Student: The target is a putative hemerythrin-like metal-binding domain-containing protein from Terasakiella.

Target sequence: MIEISWAYKKHSVGNDKLDEQHKMLLNLINQLFVQSSVLVNPEHDKGYGFILDALMKYVDGHLAYEESLLEQIGYADLDNHKIAHQKFLDKVQSLSLESADEGLKKDLVHFLMNWWENHIMTEDMKYKPFVEALSN

Starting nanobody, numbered sequentially along the chain: QVQLQESGGGLVQSGGSLRLSCAASRNILILDSIGWYRQAPGNQRELVASISFFGDTNYVDSVKGRFTISRDIAENTVYLQMNSLNPEDTAVYYCKGELTYKGRRTDYWGKGTQVTVSS

Computed backbone of the complex, before any changes:
Amino acid sequence: MIEISWAYKKHSVGNDKLDEQHKMLLNLINQLFVQSSVLVNPEHDKGYGFILDALMKYVDGHLAYEESLLEQIGYADLDNHKIAHQKFLDKVQSLSLESADEGLKKDLVHFLMNWWENHIMTEDMKYKPFVEALSN
Amino acid sequence: QVQLQESGGGLVQSGGSLRLSCAASRNILILDSIGWYRQAPGNQRELVASISFFGDTNYVDSVKGRFTISRDIAENTVYLQMNSLNPEDTAVYYCKGELTYKGRRTDYWGKGTQVTVSS
């Protein structure tokens, strides 16, 4: 998997705050990819661990912000959106608990990269018309 | 393990501007916050401005409207744009990063850069 670059026309959900958060998530995922590609002794390098911890904190904050905004505007499909978010969180937690194996680190990164783009282009795009009205 | 290096300090006349830079050795998004403190001779080090990992900014009252903190995540750099400087802004300016990892908080400090504002 090659690093994903932000492309406004492809990835924007029409809301500056959400777009910024999606870009920051992408930055952390790409950095985790870089750290997973380095052949390092786990005893000597905490770079992957620091990035993963930062990513998890940011994911929690972003998903909470997004769900709160969608609730505030009465987004009709919010419950299904939350289910998709919860499935994502459960999968990340499962994969991150197995982080000692280098193959499992790459599996987590691959999952994150695919999820980020697919989630935005499918589930997040469904709410785009409703959040665009907020940005003016 | 995070190294912070300030630059951009110097001597400037009252009313002038300076832009400070703080280059980080790691992705700045791993930090819960990163920002600027200053210390004038005989005083305690005080907060000037900070930016959280979510991008929320905080300023001490004496610099609001004159100073702007910003970041370039791709360059792992935080900036402090300092406008309308006056002699009271004279100090050593320090970059500080705060990291919480597995329940432990670690503070990282740069070595500082001198800002001197002449009348």
């Amino acid at each position: 998997m090659i690093e994903i670059s932000w492309a406004y026309k492809k990835h924007s959900v029409g809301n500056d705050k959400l777009d910024e958060q999606h870009k920051m998530l992408l930055n952390l995922i790409n950095q985790l990819f870089v750290q997973s590609s380095v052949l390092v002794n786990p005893e000597h390098d905490k770079g992957y661990g620091f990035i993963l911890d930062a990513l998890m904190k940011y994911v929690d904050g972003h998903l909470a912000y997004e769900e709160s905004l969608l609730e505030q505007i009465g987004y009709a499909d919010l419950d299904n959106h939350k289910i998709a978010h919860q499935k994502f969180l459960d999968k990340v937690q499962s994969l991150s608990l197995e982080s000692a194996d280098e193959g499992l680190k790459k599996d987590l990164v691959h999952f994150l990269m695919n999820w980020w783009e697919n989630h935005i282009m499918t589930e997040d795009m469904k709410y785009k018309p409703f959040v665009e009205a907020l940005s003016n | 393990q995070v190294q912070l290096q300030e630059s951009g300090g110097g001597l400037v006349q009252s009313g002038g501007s300076l832009r400070l830079s703080c280059a980080a050795s790691r992705n700045i998004l791993i930090l819960d916050s990163i920002g600027w403190y200053r210390q004038a001779p005989g005083n305690q080090r005080e907060l000037v401005a900070s930016i959280s990992f979510f991008g929320d900014t905080n300023y001490v009252d004496s610099v609001k409207g004159r100073f702007t903190i910003s970041r370039d995540i791709a360059e792992n750099t935080v900036y402090l744009q300092m406008n309308s400087l006056n002699p009271e802004d004279t100090a050593v300016y320090y970059c500080k990063g705060e990291l919480t990892y597995k329940g432990r908080r670690t503070d990282y400090w740069g070595k500082g850069t001198q800002v001197t504002v002449s009348s």

Tutor: All structures and binding verdicts here are predictions, with no experiment behind them.

Student: Does Y101R compromise recognition of the target?

Tutor: Yes, recognition is predicted to suffer. The binder's Y101, in CDR3, lies against target G49, F50 and D53. Arginine keeps the F50 and D53 contacts and forms a salt bridge with D53, but leaves G49. The charge pairing apparently doesn't repay the loss of the flat ring here. The starting design remains our reference.

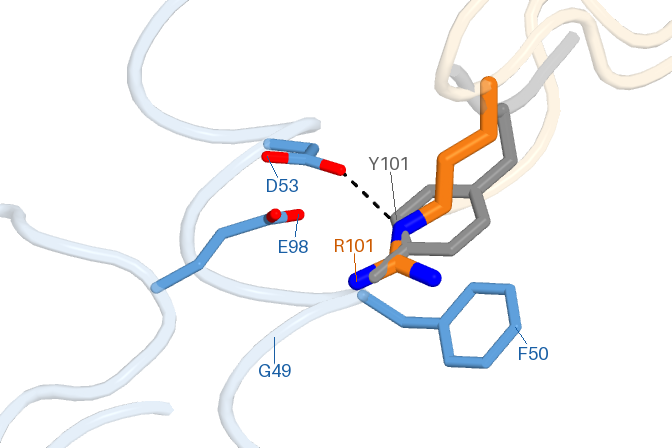
Y101R near target G49, F50 and D53, with the old side chain gray, the new one orange and target residues blue. Throughout, dashed lines are the polar contacts of just the one model drawn; the text follows the consensus of the predictions, so the two can differ.

Student: Choose one label for F53Y/F54L/Y101R: beneficial, detrimental, or neutral.

Tutor: Beneficial, by prediction. In CDR2, tyrosine 53 keeps phenylalanine's contacts with target K57 and Y58 and also reaches G61. Leucine 54 holds on to target Q21, Y58 and G61, gives up H62, and makes a backbone hydrogen bond to K17. The binder's R101 again pairs with target D53, now also bonding to the G49 backbone. Since Y101R alone fares worse, the CDR2 swaps probably drive the gain, though we can't separate them. This candidate becomes the reference.

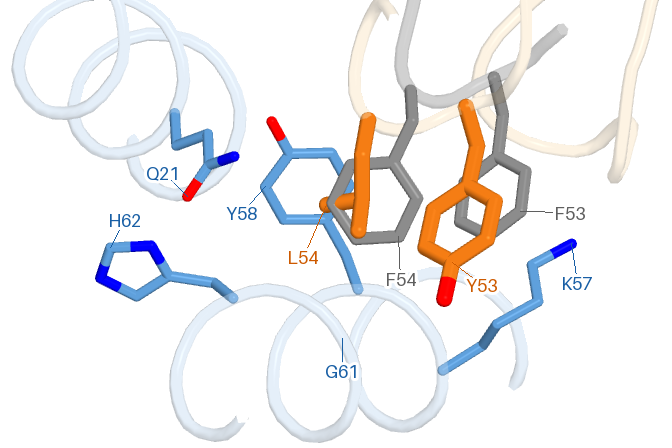
F53Y and F54L beside target Q21, K57, Y58, G61 and H62.

Student: Tighter or looser binding after D32N/L99F/R101Y?

Tutor: Neither, really, in the model. At CDR1 position 32, a salt bridge to target K57 becomes a hydrogen bond. In CDR3, phenylalanine 99 rests on target F50, which leucine only grazes, and tyrosine 101 trades the D53 salt bridge for ring contact along target G49, F50 and D53. Better nonpolar contact may offset the lost charge pairs. The reference stays.

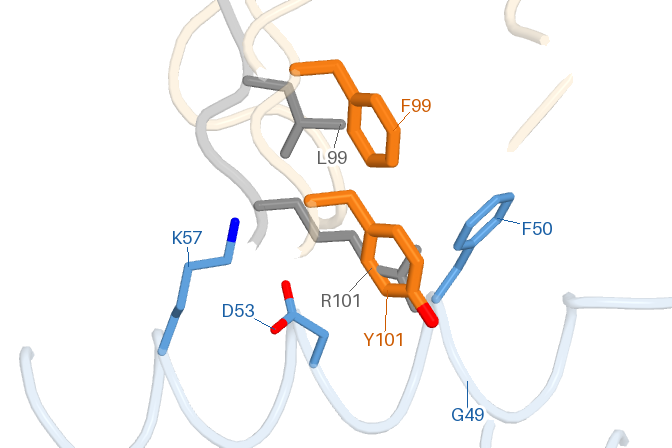
R101Y and L99F with target G49, F50, D53 and K57.

Student: Might you tell me whether R26M makes this a weaker binder?

Tutor: Not weaker; it is predicted to be stronger, in fact. The binder's R26, in CDR1, only brushes target F50, and methionine makes no lasting contact at all, so the contacts don't explain the gain. An uncharged chain may simply be easier to accommodate near that ring. M26 joins the reference.

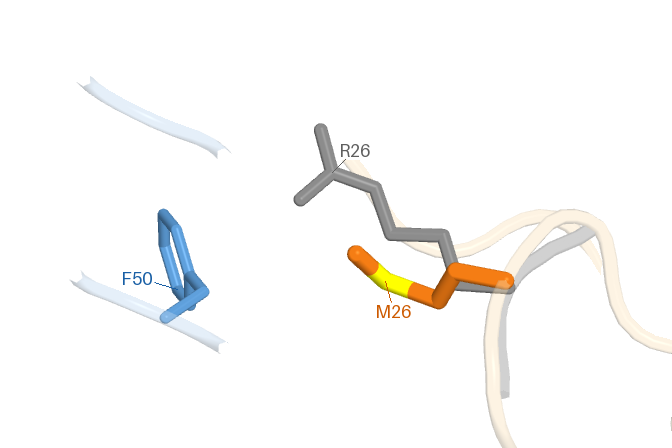
R26M near target F50.

Student: What's the likely effect of L99Q?

Tutor: Likely a loss in binding. The binder's L99 skims target F50 and K57, while glutamine skims only F50. The larger change is in CDR1, where the binder's I30 loses target F50 and I51 and its backbone bond to K57. The harm may therefore be indirect, through how that loop sits. We keep leucine.

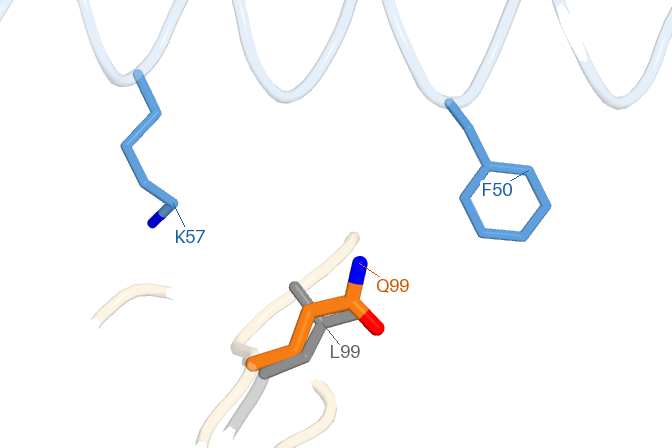
L99Q beside target F50 and K57.

Student: True or false: relative to the reference, I30H would favor binding.

Tutor: False; it is predicted to disfavor binding strongly. The binder's I30 nestles against target F50, I51 and A54, with a backbone bond to K57. Histidine keeps F50 and A54, touches D53 and bonds to the F50 backbone, but loses I51 and the K57 bond. A polar ring seems a poor substitute for a branched hydrocarbon on this greasy patch. I30 stays.

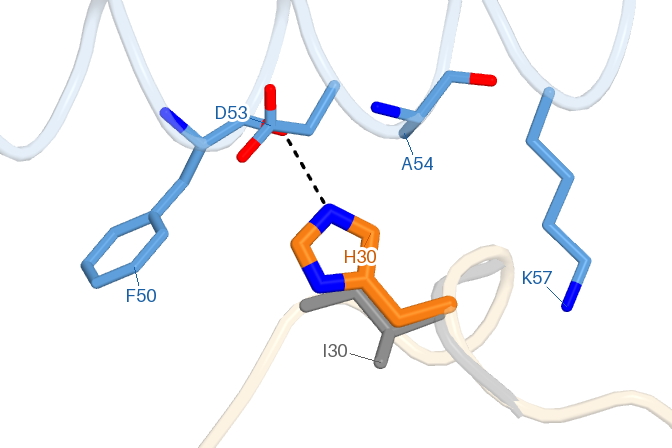
I30H with target F50, D53, A54 and K57, the old binder laid onto the new pose.

Student: Does Y53M/R101M compromise recognition?

Tutor: Yes, predicted recognition is badly compromised. Methionine 53 still meets target K57 and Y58, as tyrosine does. Methionine 101 keeps target F50 and D53, but cannot make the salt bridge or the bond to the G49 backbone. The binder's I30 also slips off target I51. Flexible chains with neither a ring nor a charge may hold these sites poorly, but the blame can't be divided. Neither swap is kept.

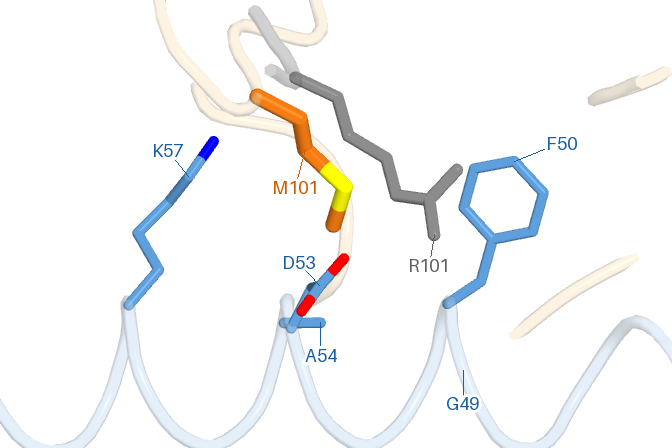
R101M among target G49, F50, D53, A54 and K57.

Student: Beneficial, detrimental, or neutral: which label fits I30M/L31F/L54F?

Tutor: Detrimental, and heavily so in the prediction. Methionine 30 retains only target F50, losing I51, A54 and the K57 backbone bond. CDR1 position 31 hardly reaches target K57 with either side chain. Phenylalanine 54 spreads beyond target Y58 and G61 to Q21, H62 and Y65, yet that wider footprint doesn't rescue the candidate. I suspect position 30, given the histidine result, but it isn't isolated here. The reference is unchanged.

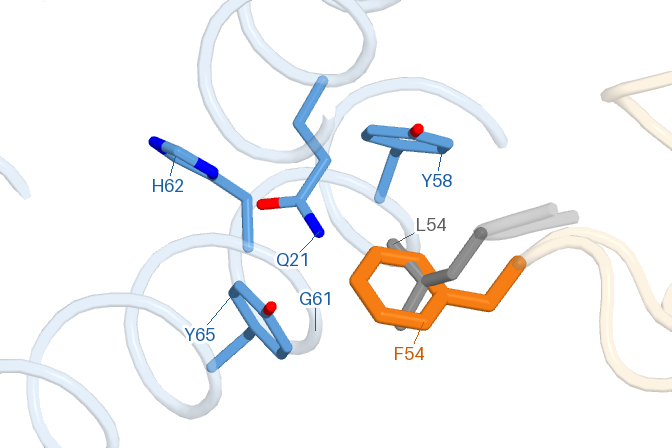
L54F against target Q21, Y58, G61, H62 and Y65.

Student: Tighter or looser after L99N?

Tutor: Looser, as modelled. Asparagine gives up leucine's faint contact with target F50 and only grazes K57. As with glutamine, the binder's I30 comes away from target F50. In this reference, leucine may help seat the neighboring loop. It stays.

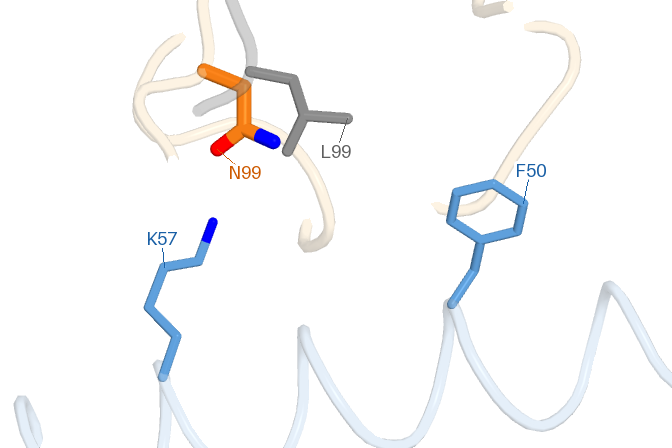
L99N near target F50 and K57.

Student: I was wondering whether L29G weakens binding.

Tutor: It doesn't; the computed binding is stronger. In CDR1, L29 leans on target M24, L28 and Y58, whereas glycine scarcely meets M24 and Y58. But the binder's M26 now settles on target F50, and its Y53 and L54 make backbone bonds to target Y58 and Q21, respectively, although its I30 loses the bond to K57. Less bulk or a freer backbone may let the loops fit better. This is the new reference.

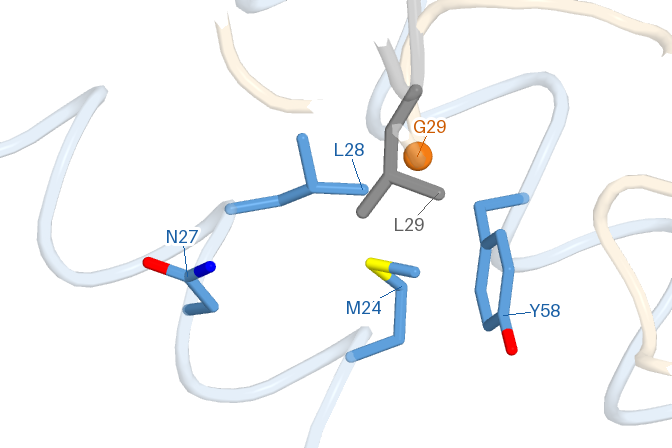
L29G facing target M24, N27, L28 and Y58.

Student: What effect is likely from L31F/L99Q?

Tutor: Likely a gain in binding. Position 31 has no persistent target contact before or after, and glutamine 99 rests on target F50, as leucine does in this reference. The gains lie elsewhere: the binder's N27 and framework I73 both form new hydrogen bonds with target N27, while the binder's I30 leaves target I51. L99Q alone hurts the earlier reference, so its effect may depend on G29 or F31, or F31 may supply the gain. Both swaps carry forward.

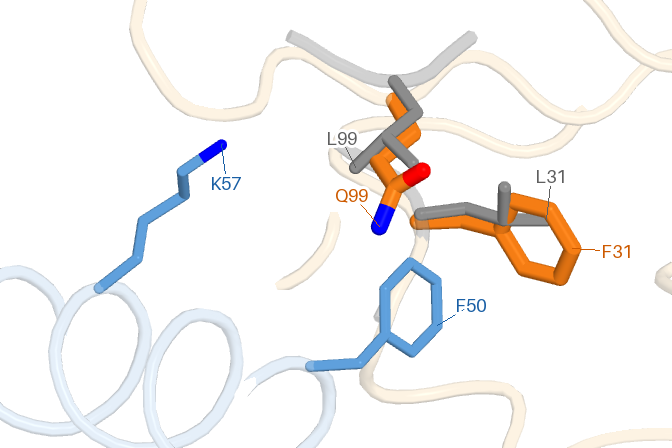
L99Q and L31F with target F50 and K57.

Student: True or false: G55S would favor binding over the reference.

Tutor: False; the prediction is that it disfavors binding. The binder's G55, in CDR2, sits at the fringe of target K17 and E20. Serine gains a hydrogen bond to E20, but the binder's N27, I73 and N76 each lose an interaction with target N27. The new bond seems to come with a shift that costs more than it earns. Glycine stays.

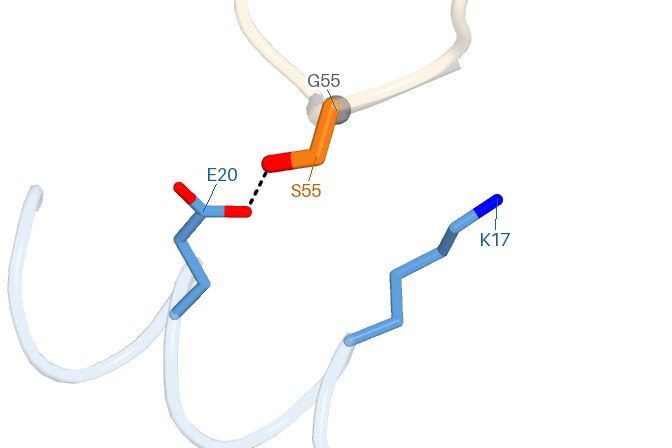
G55S beside target K17 and E20.

Student: Does D32F compromise recognition of the target?

Tutor: Yes, the model has recognition compromised. The binder's D32 forms a salt bridge with target K57, and phenylalanine finds no stable contact to replace it. Asparagine, in the earlier neutral combination, still bonds to that lysine, so a polar partner seems to be what matters. We retain D32.

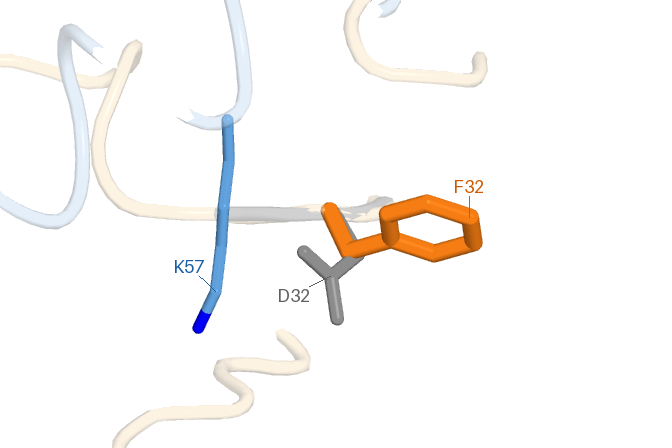
D32F near target K57.

Student: Which label for L54G: beneficial, detrimental, or neutral?

Tutor: Detrimental, with a large predicted loss. The binder's L54 covers target Q21, Y58 and G61 and makes a backbone bond to Q21. Glycine loses the bond and has only glancing contact with target K17, Q21 and Y58, and the binder's Y53 leaves G61 too. Unlike position 29, this site appears to need a side chain to fill it. L54 remains.

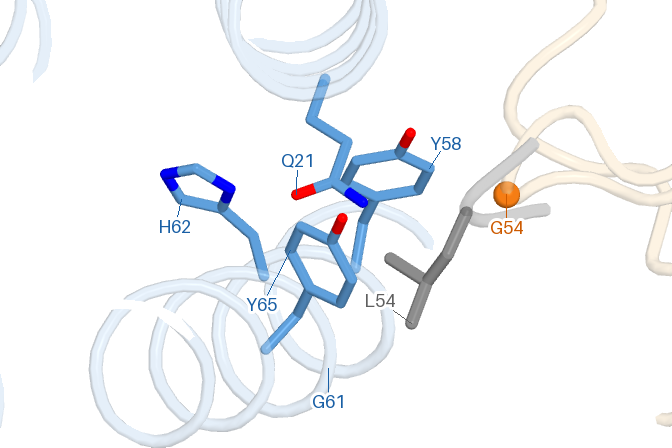
L54G opposite target Q21, Y58, G61, H62 and Y65.

Student: Tighter or looser binding with I30Y/Y53H?

Tutor: Looser, by prediction. Tyrosine 30 keeps target F50 but loses A54, perhaps being too large for isoleucine's place. Histidine 53 keeps the contact and backbone bond with target Y58 but exchanges G61 for K57. The binder's Q99 also leaves target F50. Either swap could be responsible, and neither is kept.

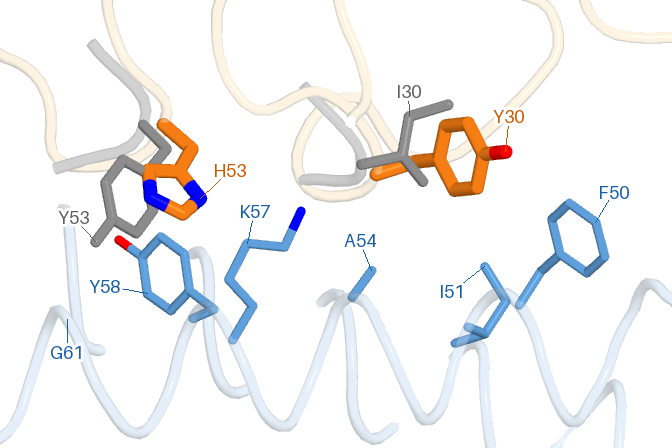
Y53H and I30Y with target F50, I51, A54, K57, Y58 and G61.

Student: Which design comes out best overall?

Tutor: The one carrying R26M/L29G/L31F/F53Y/F54L/L99Q/Y101R. Its interface is confidently modelled, and its predicted binding is far better than the starting design's.

Final sequence: QVQLQESGGGLVQSGGSLRLSCAASMNIGIFDSIGWYRQAPGNQRELVASISYLGDTNYVDSVKGRFTISRDIAENTVYLQMNSLNPEDTAVYYCKGEQTRKGRRTDYWGKGTQVTVSS

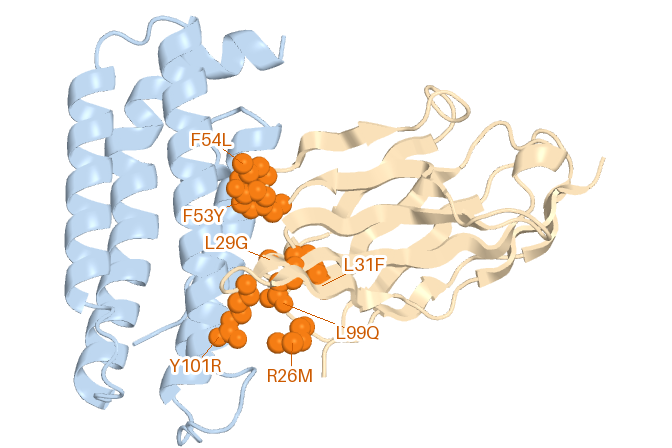
The final complex, with the target pale blue, the binder pale orange and side chains that differ from the start as orange spheres.

Student: So what does this target want from a binder?

Tutor: The predictions favor nonpolar cover on two patches of its helical surface. Binder I30 covers target F50 and A54, with M26, Q99 and R101 also gathered around F50. Binder Y53 and L54 cover target Y58 and G61, with L54 reaching Q21. Isoleucine at 30, tyrosine at 53 and leucine at 54 are the favored choices, though the evidence at 53 comes only from combined swaps.

Polar contacts surround these patches. Binder D32 pairs with target K57, R101 with D53, D56 with K17 and framework R71 with E20, although the last two pairs are untested and tyrosine can also serve at 101. Binder N27, I73 and N76 hydrogen-bond to target N27.

The predictions also favor glycine at binder positions 29 and 55 and methionine over arginine at 26, while the choice at 99 depends on its surroundings. They argue against replacing I30, stripping the side chain from 54, putting a nonpolar ring at 32, or adding a hydrogen bond at the expense of contacts elsewhere.